Interviewer: The target is a helix-turn-helix protein from Actinomycetes: MSQRPSPRGGTEAHPRDRPEYLVTEELAARFRTADSTIRYWRMIGYGPRGVKVGRRVLYSLAEVEKFEAELAASSETA

The starting nanobody, numbered sequentially like the target, is: QVQLVESGGGLVQAEGSLRLSCLVSGDGAILPNAGWYRQAPGKQREFVARINYYGETKYADSVRGRFTISKDNSKKTLYLQMGSLQPEDTAVYYCRLEFFSSYWGQGTQVTVSS

Co-folded model of the target and the binder:
């Protein structure tokens, strides 16, 4: 009887919720846009709110999802 | 295509108050970066107030403490509450939306009599 080997020990799916952060390039990829667009958003005060840490700007997943929800709500009004 | 329509202008006595509204419409209309400008006869258009997507505000020195900019994202409306109005506040007031391009309304006249 042949049987596929069992997978190695499974990975726990998110045993604890932790904030995740995106950098500019990851945010751009998520919205399928250019890094320069994300930098423009910061300049004009638009988009997910970021936090400056040294020379980098970090975007919490919570802020990104809030922005996405606001975009979705906006597209539902004529 | 984004469209901006101002309303709420008119004639008011000095020391009076007026609230301007700017309705933003069009596909995917959001209030990202928005503000008010004004132009008195014979003068250049000047900045009055702006509010960004996060609700952070900036004011011209000449109106600070008297004017309040605000927005209602659900109504897609930008407001300017104008108090302690003086004759030098007489102008056509324009709303502006900045998102990749600048979009301007056609303006609403505010006239403050002494």

Designer: Every structure and binding effect here is a computational prediction, not a measurement.

Interviewer: Before I order Y53R with F100I, is the pair predicted to hurt binding?

Designer: Yes, severely. In the baseline, our best design so far, Y53 of CDR2 hydrogen-bonds to target G45 and E70 and rests against Y46 and F67. F100 of CDR3 touches target T37. The variant has no reliable pose, so neither replacement can be singled out.

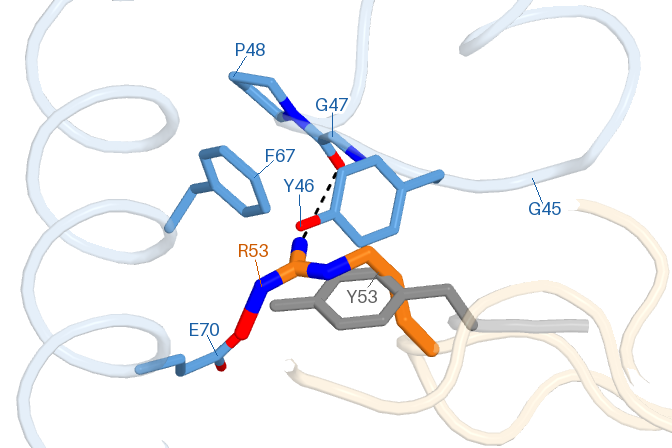
Y53R beside target G45–P48, F67 and E70, with the old side chain gray, the new orange and the target blue. In every panel, a dashed line is a polar contact in that particular model; a bond that most other predictions lack is treated as absent in the text.

Interviewer: Predict how N52S with Y54V affects complex formation.

Designer: It is predicted to be strongly disfavoured. Binder N52 normally meets target G45, while Y54 lies along the G45–R49 loop, hydrogen-bonding to its backbone. Valine lacks tyrosine's reach and hydroxyl, which may explain why no convincing pose emerges, though serine could contribute.

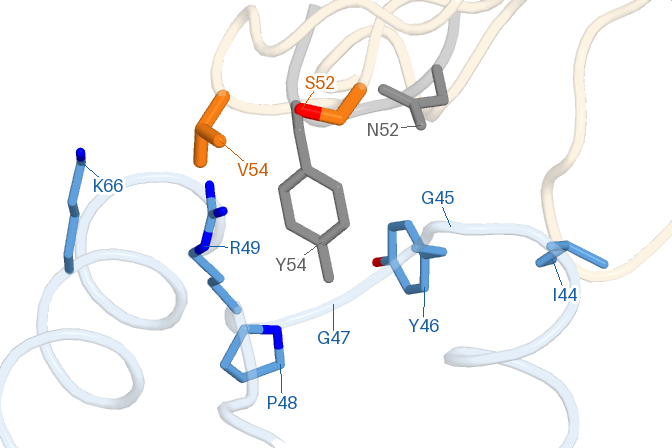
Y54V and N52S with target I44–R49 and K66.

Interviewer: With S102T, would the modelled complex be more or less stable?

Designer: About equally stable. Neither side chain at this CDR3 position keeps contact with the target.

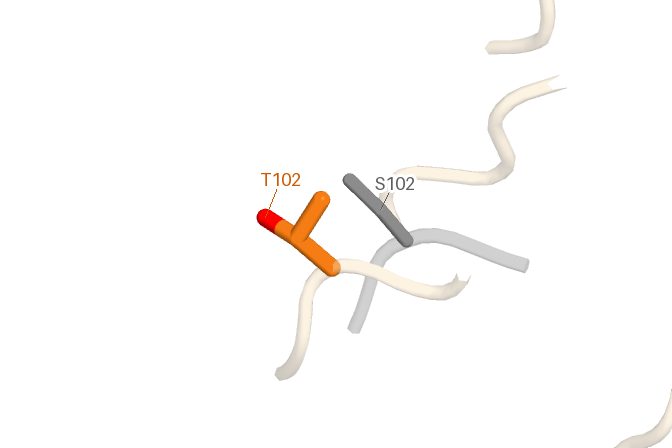
S102T, with no target residue close enough to draw.

Interviewer: Is the I30T, Y54L variant a better predicted binder than the baseline?

Designer: No, a far poorer one, with no dependable pose. It alters both CDR1's I30, which touches target S74, and Y54. Leucine is hydrophobic but cannot offer the target loop a side-chain hydrogen bond, a plausible but unisolated cause.

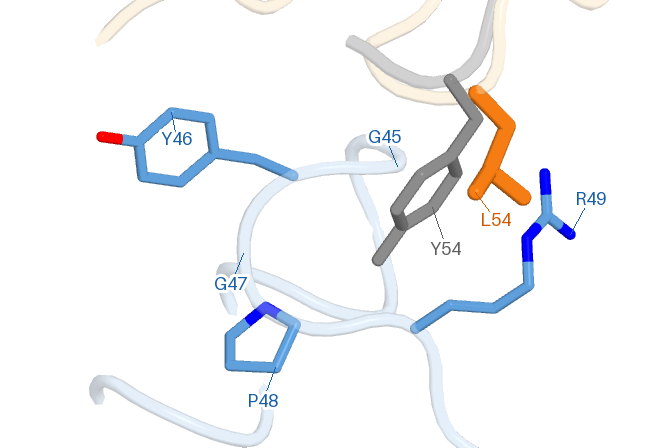
Y54L laid onto the earlier design's pose, with target G45–R49.

Interviewer: Does P32V improve predicted binding?

Designer: No, it is on a par. Valine keeps this CDR1 proline's contact with target Y46, and both it and binder F99 reach target I44. Meanwhile, binder I30 leaves target S74, and framework K76 loses its hydrogen bond to target T77. The changes may cancel.

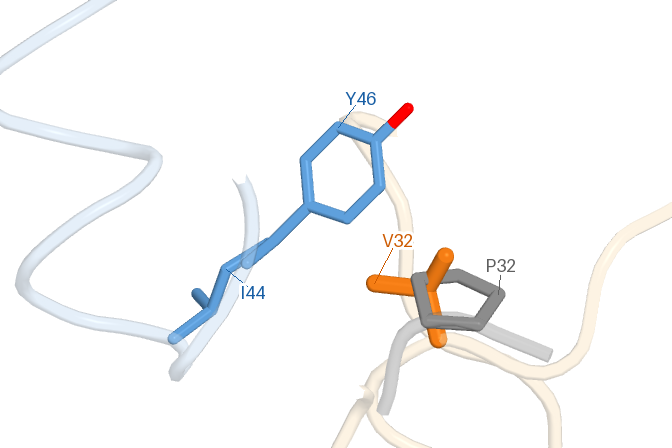
P32V with target I44 and Y46.

Interviewer: What does F100S do to predicted affinity?

Designer: It leaves it about the same. Serine gives up the ring's contact with target T37, suggesting that contact contributes little here.

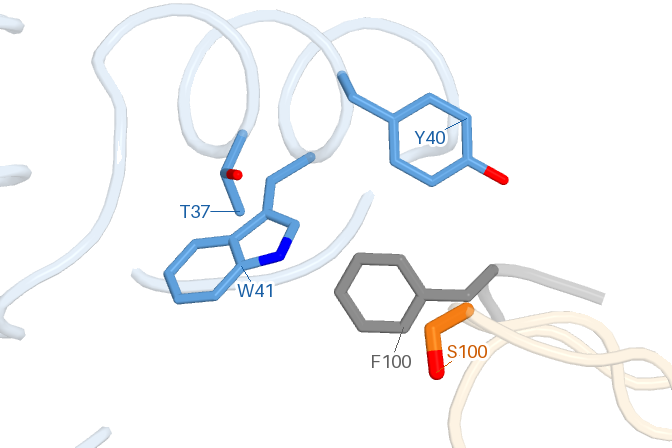
F100S with target T37, Y40 and W41.

Interviewer: Is G28Y expected to hurt binding?

Designer: No, it's essentially neutral. Neither residue at this CDR1 position steadily touches the target. Nearby, binder I30 shifts from target S74 to E70, and binder K76 again loses its bond to target T77.

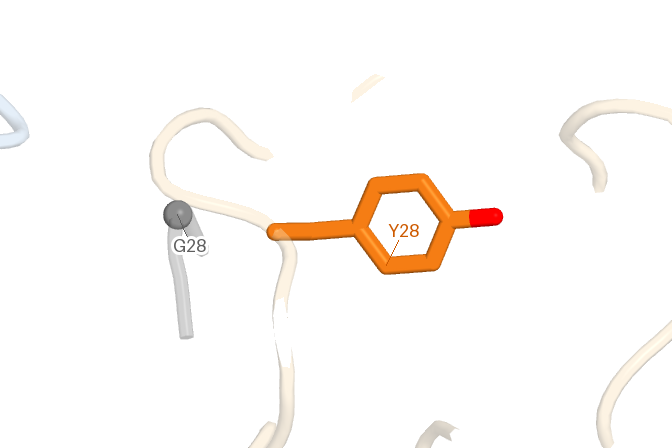
G28Y, with no target residue within drawing range.

Interviewer: What is the prediction for P32H with N52L?

Designer: Complex formation is strongly disfavoured in the model, and the pose becomes uncertain. Binder P32 and N52 originally sit against target Y46 and G45. Histidine may crowd that spot, or leucine may suit it less than polar asparagine; the pair cannot tell us which.

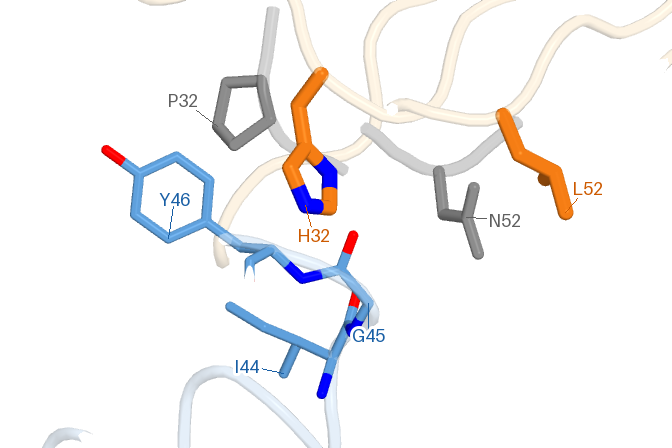
P32H and N52L with target I44, G45 and Y46.

Interviewer: Would F99Y with F100M make the predicted complex more or less stable?

Designer: About equally stable. In CDR3, tyrosine preserves the aromatic contact with target Y46, and flexible, nonpolar methionine takes over against target T37. The starting design remains the baseline.

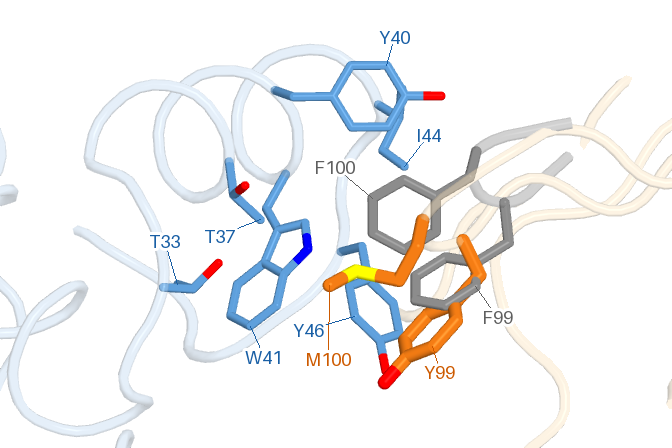
F100M and F99Y with target T33, T37, Y40, W41, I44 and Y46.

Interviewer: Do N33M and N52Y together make a better predicted binder?

Designer: No, a much poorer one. CDR1's N33 normally touches target I44 and hydrogen-bonds to its backbone, while binder N52 adjoins target G45. Both replacements add bulk, perhaps too much, but without a trustworthy pose the cause stays open.

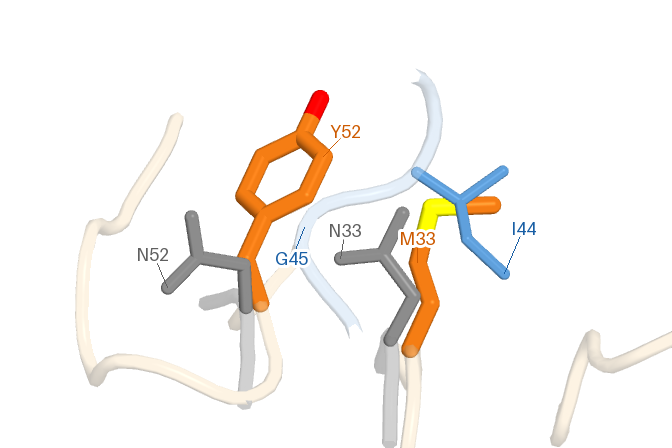
N33M and N52Y with target I44 and G45.

Interviewer: Has predicted binding improved with Y54E?

Designer: No, it has declined sharply, leaving no credible pose. This isolates binder Y54, which covers target G45–R49 and hydrogen-bonds to the backbone of Y46, G47 and P48. Glutamate might seem suited to target R49, but it lacks a ring and normally cannot donate a hydrogen bond. Taken with the valine and leucine variants, this suggests the loop needs tyrosine's broad face and polar tip.

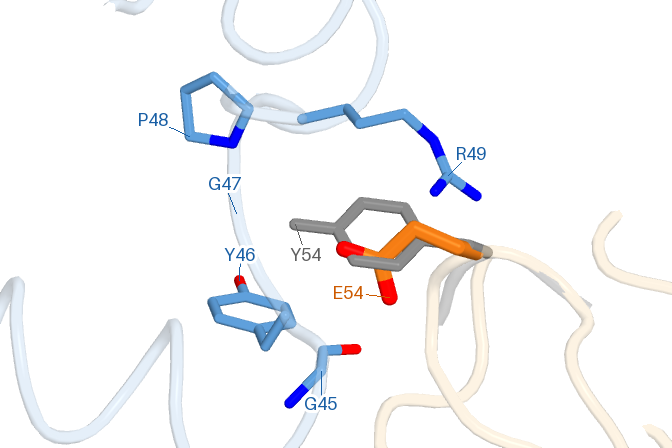
Y54E laid onto the earlier design's pose, with target G45–R49.

Interviewer: What do G28I and F100R do to predicted affinity?

Designer: They raise it, and this variant becomes the baseline. Binder R100 trades the contact with target T37 for a backbone hydrogen bond with Y40. Binder I28 makes no lasting contact, but I30 moves from target S74 onto E70 and L71, and binder Y53 gains target G47. The bond from binder K76 to target T77 disappears. Isoleucine may reshape CDR1, although neither replacement can take the credit alone.

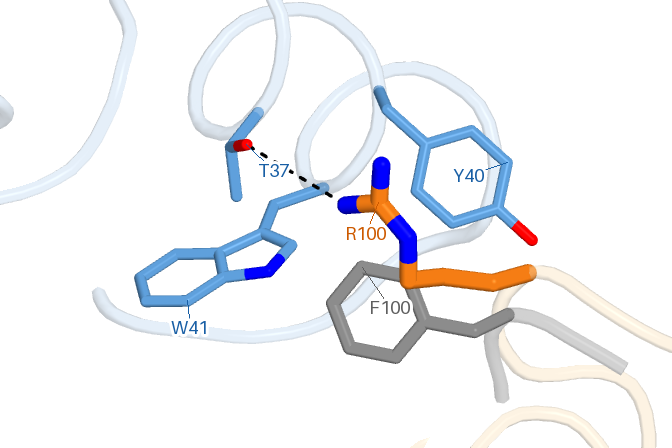
F100R with target T37, Y40 and W41.

Interviewer: Are A34M and R100F predicted to hurt binding?

Designer: No, they actually help, and both carry forward. The restored F100 keeps the backbone hydrogen bond with target Y40, so that bond does not require arginine, and it adds packing against Y40. Position 34 in CDR1 has no steady target contact before or after, so any effect of methionine is probably indirect. Their shares cannot be separated.

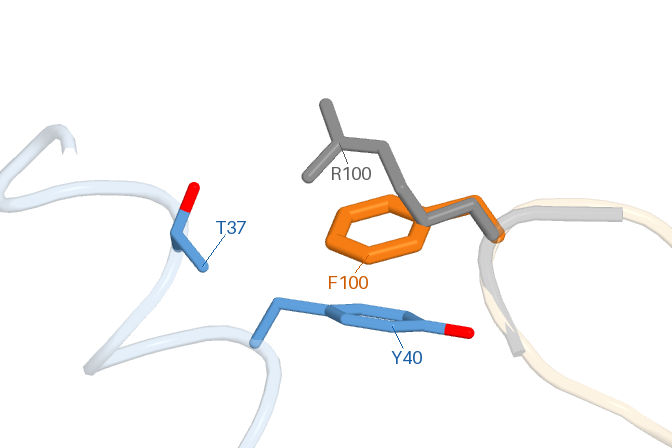
R100F with target T37 and Y40.

Interviewer: Predict complex formation with N52Q and E98Q.

Designer: It is predicted to be heavily disfavoured. Binder Q52 loses target G45, and Q98 loses CDR3 glutamate's faint contact with target Y40 and I44. Binder Y53 still touches G45 but loses their backbone-to-backbone hydrogen bond, along with its packing on target E70. Framework N73 loses its bond to target S74, though binder N33 gains one to the backbone of target I44.

Every variant replacing N52 has fared badly, suggesting asparagine's size and polarity position CDR2, but each also carried a second replacement.

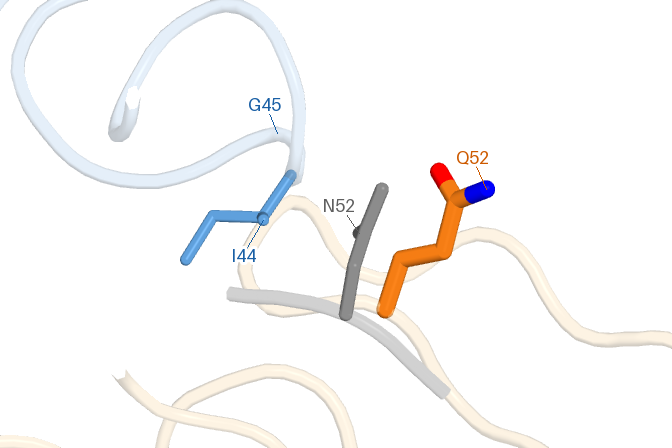
N52Q with target I44 and G45.

Interviewer: With N33Y and F99V, is the modelled complex more or less stable?

Designer: Much less stable. Binder Y33 settles against target I44, which N33 only grazes in this baseline, but V99 gives up phenylalanine's packing on target I44 and Y46. Binder I30 loses target Y46 and F67, and binder N73 its bond to target S74. New contacts, binder E98 with target Y40 and binder F100 with target W41, do not compensate. Losing the ring at 99 may be costly, or tyrosine at 33 too bulky.

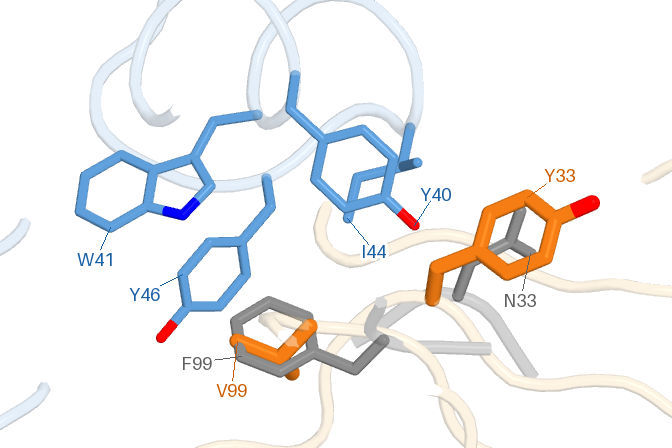
F99V and N33Y with target Y40, W41, I44 and Y46.

Interviewer: Is the N33L variant a better predicted binder than the baseline?

Designer: Yes, and it becomes the baseline. Leucine packs against target I44 where asparagine hardly reached, although binder I30 loses target F67. A compact hydrophobic side chain plausibly suits that nonpolar neighbour. Methionine and tyrosine appeared here only in pairs, so their own effects remain unknown.

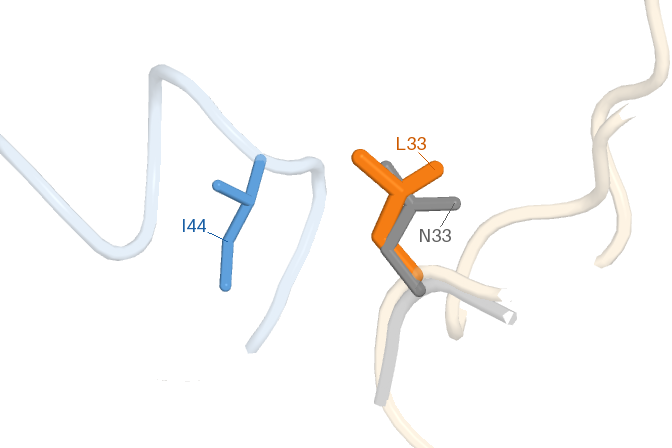
N33L with target I44.

Interviewer: Which design is best overall?

Designer: That one, carrying G28I, N33L and A34M, with position 100 back to phenylalanine. It is predicted to bind far better than the start, with a confidently modelled interface: QVQLVESGGGLVQAEGSLRLSCLVSGDIAILPLMGWYRQAPGKQREFVARINYYGETKYADSVRGRFTISKDNSKKTLYLQMGSLQPEDTAVYYCRLEFFSSYWGQGTQVTVSS

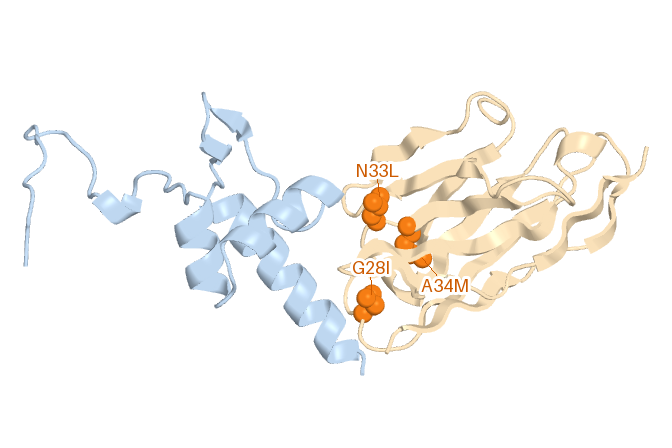
The final complex, with the target pale blue, the binder pale orange and side chains that differ from the start as orange spheres.

Interviewer: What does this target want from a binder?

Designer: The predictions favour an intact CDR2 against the target's G45–R49 loop. That means asparagine at 52, tyrosine at 53 bonding to target G45 and E70, and tyrosine at 54 bonding to the loop backbone. Binder E56 keeps a salt bridge with target R49, though it was never varied.

Around that core, they favour nonpolar packing: binder I30 against target Y46, E70 and L71, proline at 32 against target Y46, leucine at 33 against target I44, and an aromatic ring at 99 spanning both I44 and Y46. Binder E98 and F100 engage target Y40, although position 100 tolerated several side chains. Keep binder I28 and M34, whose individual contributions are unresolved.

Above all, avoid replacing Y54. Be wary of changing N52 or Y53, or shrinking F99, though that evidence comes only from paired replacements.